# Tuning a minibinder against a Wolinella succinogenes lipoprotein domain

Target, an ABC-type transport auxiliary lipoprotein component domain-containing protein: MRKIRHLSLWLAPLLLGGCLAKEAQAPKLYELTYKPSAPQSSCASKKRLGIATPSALGKVDRVEIPYNEGSRVGYYVEHRWVDLPSSMLQKLLLDALSSSCFEPFLPPFSAVLPPLVLQSKILTLEVRLRPEGGAVAVAEVAFSLAGEKSHSWVIRHQEPLERIEASLAIEAMNRALNKVVQELDERLGAI

Starting binder, 64 residues: DLSKYARIEIERLESEINKDGNLVVYYLVFLYLAGEDEPAEEIPLEVEFRDGKIISIQPMNFNQ

Predicted structure:
């Protein structure tokens, strides 16, 4: 285990010189959000579905936004998620499935256990730099649906970026994750 | 039953030390049918090691 070292700790001794060093700027904060992409079909009825609290692998479930260059993992210094990716996925699932043929519920499932319970775990949510230049945003999520029968899927989508600029990376990651959730919705509907 | 698959690829996702001091490695296993470029199955696994030996292999846990 490693403790994160503070950049501000390295700057404190320099203040004695009276230089024009400014306070470190707060990082820009970003949210992953539902983005509707296709017209919604009408539904005769909506199925009740519990959305269990999502989880994520430790390298994903942090506010630092990762990029990958071969075997190295870096983080954007001035850009962070506003919340953990697992928490944002929960709301994204709620919004997406509410717009579909489901009636989603969040925990606690206090009065009656939902007939369907969806579990999810984010395996990958990062930008990968390509050796030839450019990058791709990768979103990969494992799902498990508990009901009369069990179903499981691992859904992965990639979105290209022209440049590694943080705003482009974040937009591409959001597009990739939205495609994961769109495919999930399609698979749920096919049951 | 793995006999229907022609090719297996394994992706190592992450590793950590658990509360017992053992190494846990997270894998994604891709199973391909003959002649297919896309996997038919993707299986997320947790593998626990102690002293360099596998002591358990189980499906990836959705809880923390």
């Amino acid at each position: 285990m490693r403790k994160i070292r503070h950049l501000s700790l390295w700057l404190a001794p320099l203040l004695l010189g009276g230089c024009l060093a400014k306070e470190a700027q707060a990082p820009k904060l970003y949210e992953l959000t539902y983005k509707p992409s296709a017209p919604q079909s009408s539904c005769a009825s909506k199925k009740r579905l519990g959305i269990a609290t999502p989880s994520a692998l430790g390298k994903v479930d942090r506010v630092e936004i990762p990029y990958n260059e071969g075997s190295r993992v870096g983080y954007y210094v001035e850009h962070r998620w506003v919340d953990l990716p697992s928490s944002m996925l929960q709301k994204l699932l709620l919004d997406a499935l509410s717009s579909s043929c489901f009636e989603p519920f969040l925990p606690p499932f206090s009065a009656v256990l939902p007939p369907l319970v969806l579990q999810s775990k984010i395996l990958t949510l990062e930008v990968r730099l390509r050796p030839e230049g450019g990058a791709v945003a990768v979103a990969e999520v494992a799902f498990s649906l508990a009901g009369e029968k069990s179903h499981s899927w691992v859904i992965r989508h990639q979105e290209p970026l022209e440049r590694i600029e943080a705003s482009l990376a974040i937009e591409a990651m959001n597009r990739a994750l939205n495609k994961v959730v769109q495919e999930l919705d399609e698979r749920l509907g096919a049951i | 039953d793995l006999s229907k698959y022609a090719r297996i690829e394994i992706e190592r996702l992450e590793s950590e030390i658990n509360k017992d001091g053992n190494l846990v490695v997270y894998y994604l296993v891709f199973l391909y049918l003959a002649g297919e470029d896309e996997p038919a199955e993707e299986i997320p696994l947790e593998v626990e090691f102690r002293d360099g030996k596998i002591i358990s292999i189980q499906p990836m846990n959705f809880n923390q």

The site lay mostly on the target's strands, with hydrophobic Leu123, Ala142, Phe143 and Val154 among charged Lys121, Arg128 and Glu140. Nearby were Ser55 and Leu57 in a loop and Lys59 in a helix. The binder presented three strands and its C-terminal loop.

Every structure here came from a model, and every effect on binding was computed from those structures, not measured. Each candidate was built from and compared with the template, meaning the best design up to that point.

## The binder's second and third strands

The first candidate carried E42K. On the binder's third strand, Glu42 had rested against the target's Val154, close to the like charge of Glu140. The substitution was predicted to be very helpful, and this became the template.

The binder shifted its pose: Lys42 lay against the target's Ser152, near the like charge of Arg187, while binder Glu14 gained a salt bridge to target Lys59. Escaping Glu140 may have mattered in the starting pose, but the benefit could have come from the wider rearrangement rather than lysine itself.

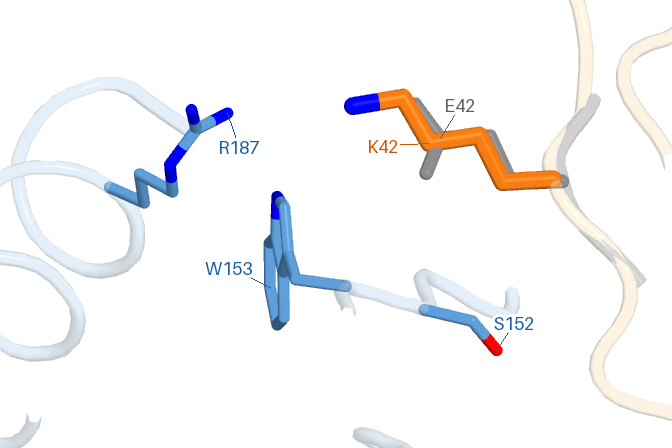
E42K with target Ser152, Trp153 and Arg187, the old binder laid onto the new pose (old side chain gray, new orange, target blue). These views use one predicted model apiece and draw its polar contacts as dashes; the text follows the consensus of the predictions, so the two can differ.

L28N and F30K came together on the second strand, where Leu28 touched the target's Val154 and Phe30 had no lasting partner. The pair was predicted to be helpful, and both were carried forward. Asn28 still met Val154, Lys30 stayed free, and binder Met60 picked up target Leu123. These contacts did not reveal which substitution mattered.

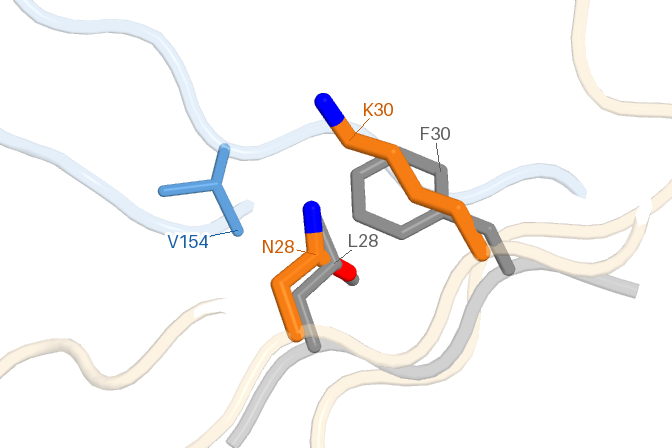
L28N and F30K with target Val154.

## The binder's loops

N63Q lengthened a C-terminal residue that only grazed the target's Ser55 and Gln119. It was predicted to be harmless, without displacing the template. Gln63 brushed the same residues plus Lys121, so the extra reach apparently bought little.

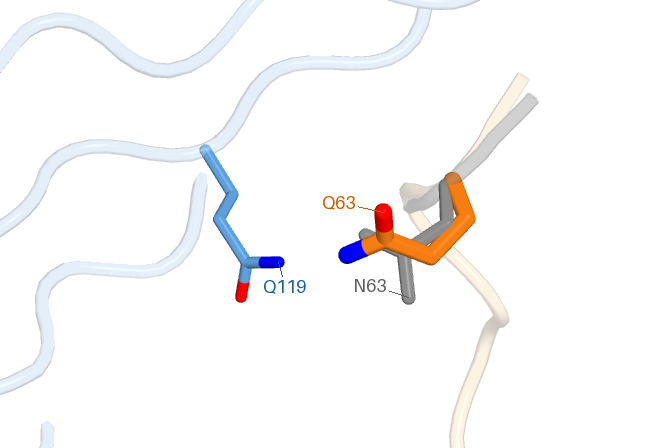
N63Q with target Gln119.

A34P altered a loop alanine that had no consistent target contact. The prediction was essentially unchanged, and the template stayed. Pro34 made no steady contact either, and the loop seemed to tolerate its rigidity.

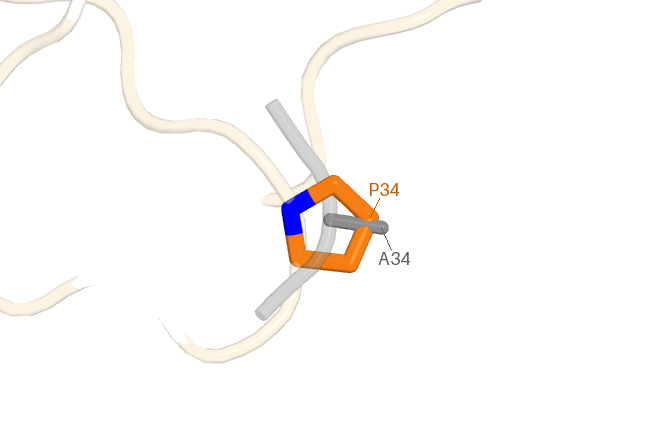
A34P, with no target residue close enough to draw.

F62I changed a loop residue that nestled against the target's Gln119, Ser120, Lys121, Ala142, Phe143 and Ser144, its backbone hydrogen-bonded to Ser55. This was predicted to be very harmful and was dropped. Ile62 kept all those partners, though binder Glu16 lost a hydrogen bond to the backbone of target Gly58. A smaller, branched side chain probably could not fill the pocket as a flat phenyl ring did.

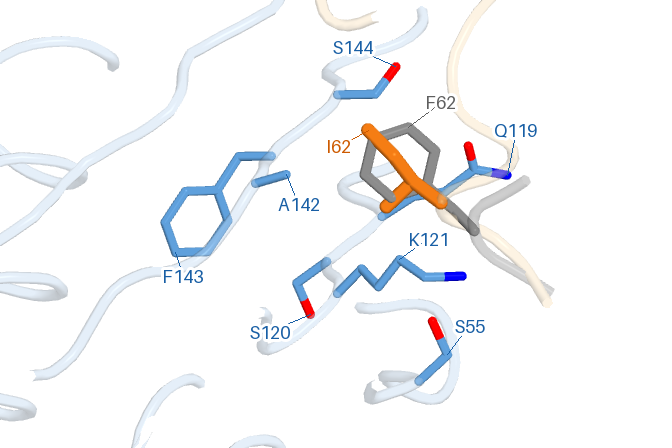
F62I with target Ser55, Gln119, Ser120, Lys121, Ala142, Phe143 and Ser144.

## Around the target's Leu57

S15P replaced a first-strand serine that just skimmed the target's Leu57. The prediction marked it as harmful, so serine stayed. Pro15 skimmed Leu57 too, but the neighboring Glu14 lost its hydrogen bond to target Thr124. Proline lacks a backbone NH and restricts backbone angles, so it may have distorted the strand.

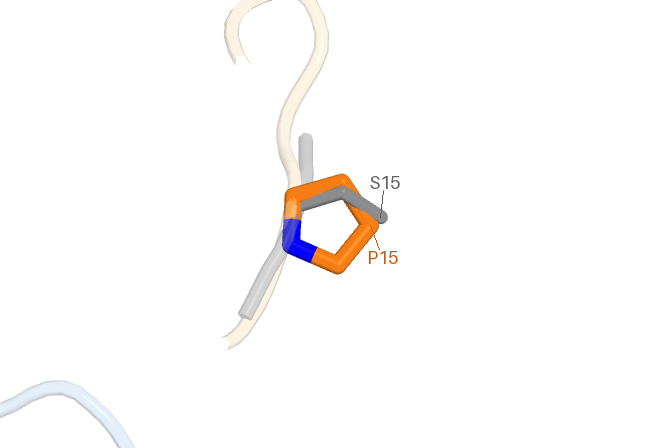
S15P, with no target residue near enough to show.

Another candidate combined E14L with N63F. Glu14 had lain against the target's Leu57 and Leu123, with salt bridges to Lys59 and Arg128 and a hydrogen bond to Thr124, while Asn63 was peripheral. Together they were predicted to be harmful, and neither was kept.

Leu14 retained the leucine contacts but none of the polar ones, and Phe63 only grazed the surface. Binder Leu13, Glu16 and Tyr26 also lost contacts. The missing polar bonds at 14 were the likelier cause, though the pairing left that unproven.

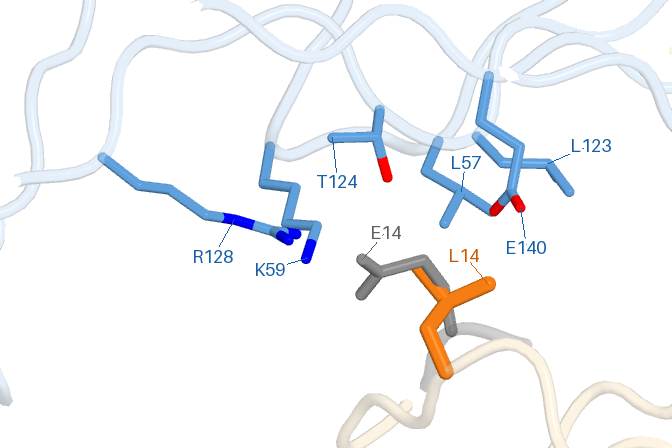
E14L with target Leu57, Lys59, Leu123, Thr124, Arg128 and Glu140.

Y26F removed the hydroxyl from a second-strand tyrosine that leaned on the target's Leu57 and Lys121. It came out as harmless in the prediction, and the template was retained. Phe26 held both contacts, suggesting that the ring did the work.

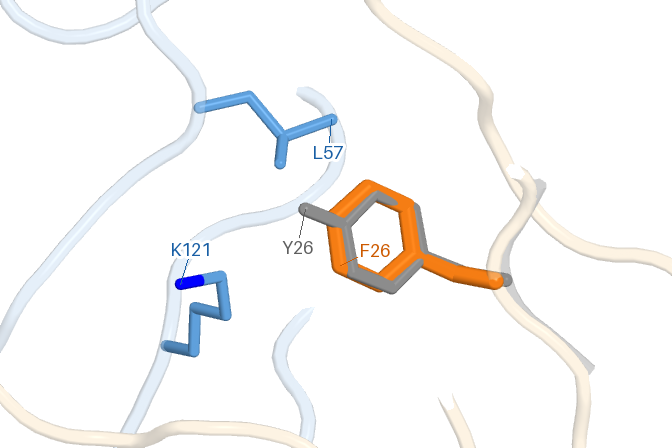
Y26F with target Leu57 and Lys121.

## The pocket by the target's Ala142

F62Y added a hydroxyl to the binder ring lodged between the target's Gln119–Lys121 and Ala142–Ser144 stretches. The predicted effect was very harmful, and Phe62 remained. The candidate could not be placed reliably on the target, leaving no contacts to interpret. Perhaps the pocket had neither room nor a partner for the hydroxyl; together with the isoleucine result, this suggested a close fit to phenylalanine.

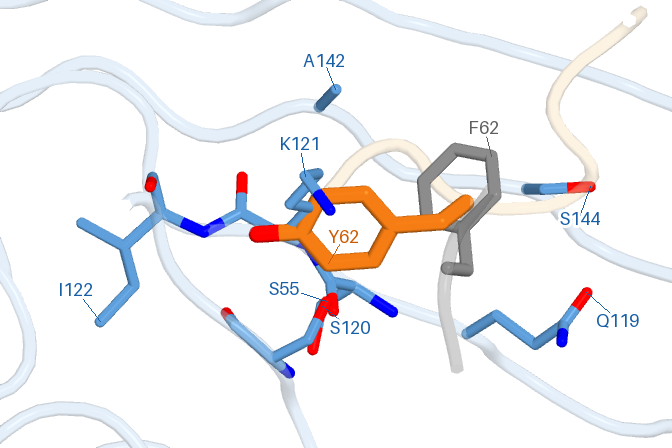
F62Y laid onto the earlier design's pose, with target Ser55, Gln119, Ser120, Lys121, Ile122, Ala142 and Ser144.

## Along the target's Ser152–Val154 strand

K42E restored the starting residue in a binder that now had Asn28 and Lys30. Lys42 had been hydrogen-bonded to the backbone of target Ser152, near Arg187. The reversal was predicted to be helpful and became the template.

Glu42 now rested on the target's Trp153 and hydrogen-bonded to the Val154 backbone, which binder Pro44 also approached, touching that valine. Position 42 no longer sat near a like charge, either Arg187 or Glu140. Since both directions of the swap had helped, the preferred charge probably depended on the pose and the surrounding binder residues.

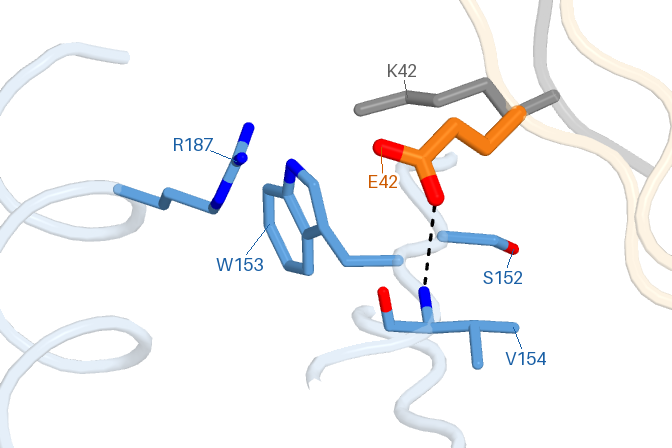
K42E with target Ser152, Trp153, Val154 and Arg187.

N28L also restored a starting residue, replacing the asparagine against the target's Val154. This one was predicted to be harmful, so Asn28 stayed. Leu28 touched Val154 as well, and the contacts did not explain the decline. The comparison did show that asparagine contributed in this background, while Lys30's role remained unknown.

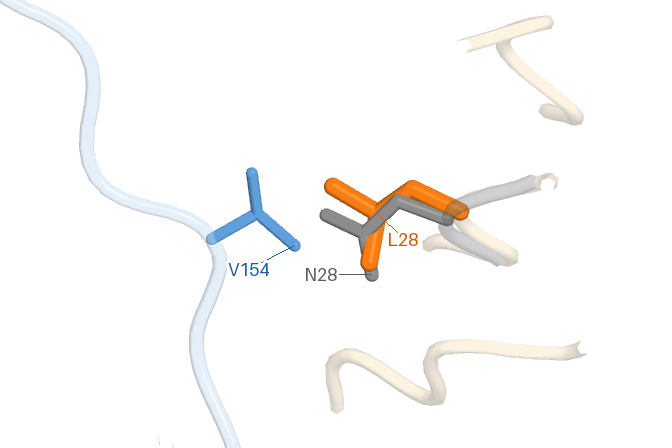
N28L with target Val154.

## The binder's first strand and its neighbors

E14Q neutralized the glutamate that bridged the target's Lys59 and Arg128 and bonded to Thr124. It was predicted to be harmless but no advance, so Glu14 stayed. Gln14 kept the Leu57 and Leu123 contacts and hydrogen-bonded to Lys59 and Thr124. Accepting hydrogen bonds here seemed to matter more than carrying a negative charge.

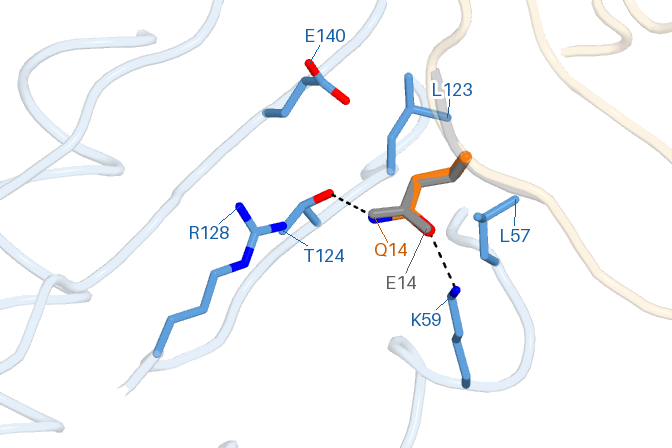
E14Q with target Leu57, Lys59, Leu123, Thr124, Arg128 and Glu140.

E11I removed a binder charge lying near the target's Glu140. The prediction hardly moved, and the template stood. Ile11 found no steady partner, so the apparent repulsion had probably cost little.

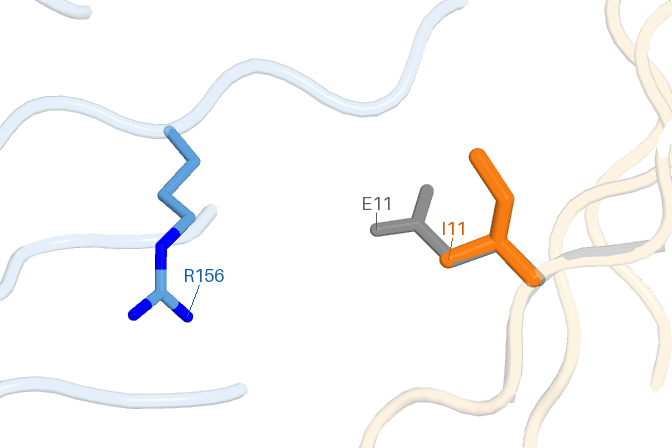
E11I with target Arg156.

E14K was then paired with M60F. Glu14 held its polar network with the target's Lys59, Thr124 and Arg128, while loop residue Met60 lay across Lys121, Leu123 and Ala142. The combination was predicted to be very harmful and was discarded. No trustworthy pose emerged. Lysine may have been repelled by the basic residues, or the rigid ring may not have fitted where methionine did; the two could not be separated.

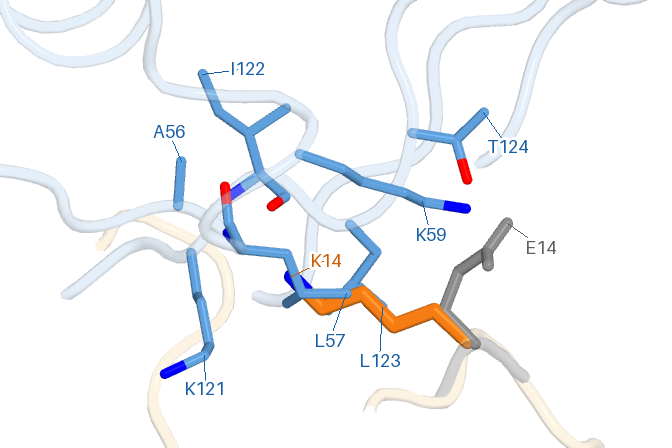
E14K laid onto the earlier design's pose, with target Ala56, Leu57, Lys59, Lys121, Ile122, Leu123 and Thr124.

Y26H changed the ring resting on the target's Leu57 and Lys121. It was predicted to be very harmful, leaving Tyr26 in place. The binder's placement became uncertain. Since phenylalanine had been tolerated, histidine was probably too small or too polar to cover this patch.

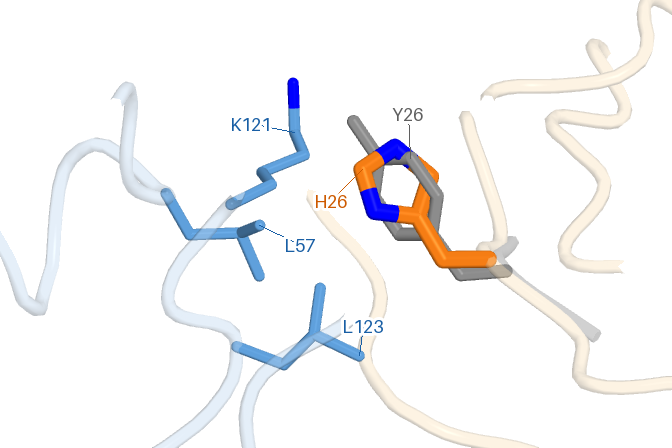
Y26H laid onto the earlier design's pose, with target Leu57, Lys121 and Leu123.

## The rim of the interface

N63R replaced an asparagine that, in this template, hydrogen-bonded to the target's Gln119. Predicted to be harmless, it brought no gain and was not adopted. Arg63 gave up the bond and only brushed Ser55 and Lys121, implying that the bond was dispensable.

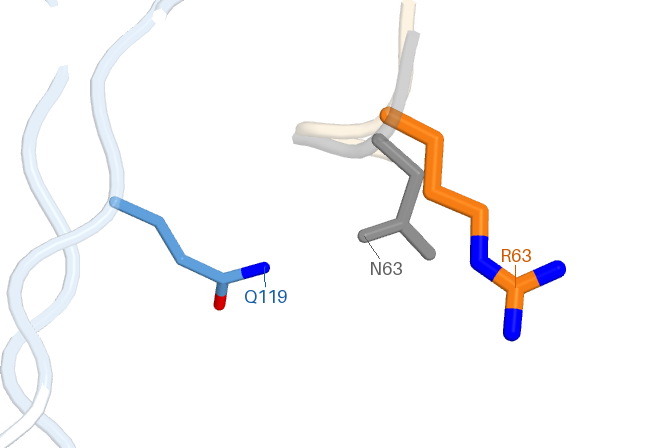
N63R with target Gln119.

E11D shortened the binder's acidic side chain near target Glu140. It made no real difference to the prediction, and Glu11 stayed. Like isoleucine, Asp11 had no lasting contact, consistent with a permissive position.

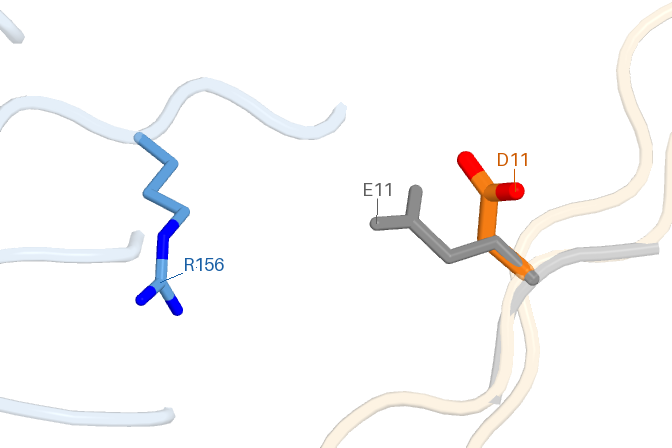
E11D with target Arg156.

E41R reversed the charge of a third-strand residue with no regular target partner. The swap was predicted to be harmless, and the template was unchanged. Arg41 also stayed clear of the target, which probably explained the indifference.

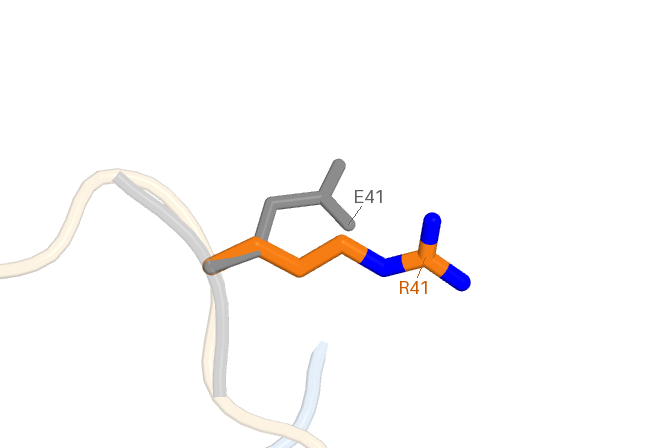
E41R, with no target residue within drawing range.

## What this target wanted from a binder

The best design overall was the K42E candidate: DLSKYARIEIERLESEINKDGNLVVYYNVKLYLAGEDEPAEEIPLEVEFRDGKIISIQPMNFNQ

It differed from the start only by L28N and F30K, yet its predicted binding was far better, with a confidently modelled interface.

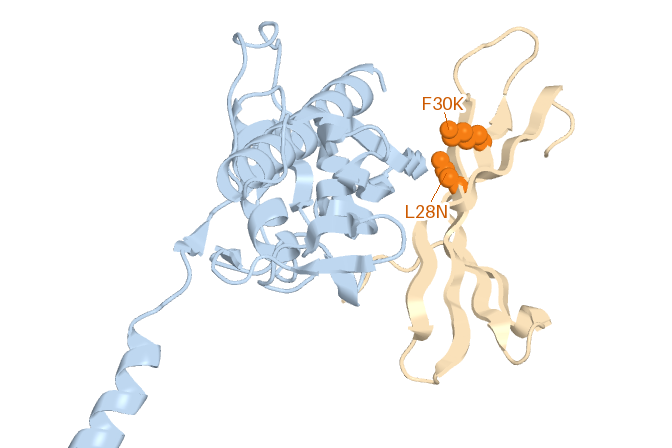
The whole final complex, target pale blue and binder pale orange, with side chains that differ from the start as orange spheres.

The predictions favored phenylalanine at binder position 62, in the pocket by target Ala142, and tyrosine or phenylalanine at 26, over target Leu57 and Lys121. At 14 they favored glutamate or glutamine, which could lie on the target's leucines while bonding to Lys59 and Thr124. Beside target Val154, Asn28 was preferred to leucine, and Glu42 to lysine once Asn28 and Lys30 were present. Binder Leu13, Pro44 and Met60 supplied further hydrophobic contact, though none was varied alone. Positions 11, 34, 41 and 63 tolerated their single substitutions.

The predictions argued against isoleucine or tyrosine at 62, histidine at 26 and proline at 15. They also disfavored leucine or lysine at 14, though each was seen only alongside another substitution.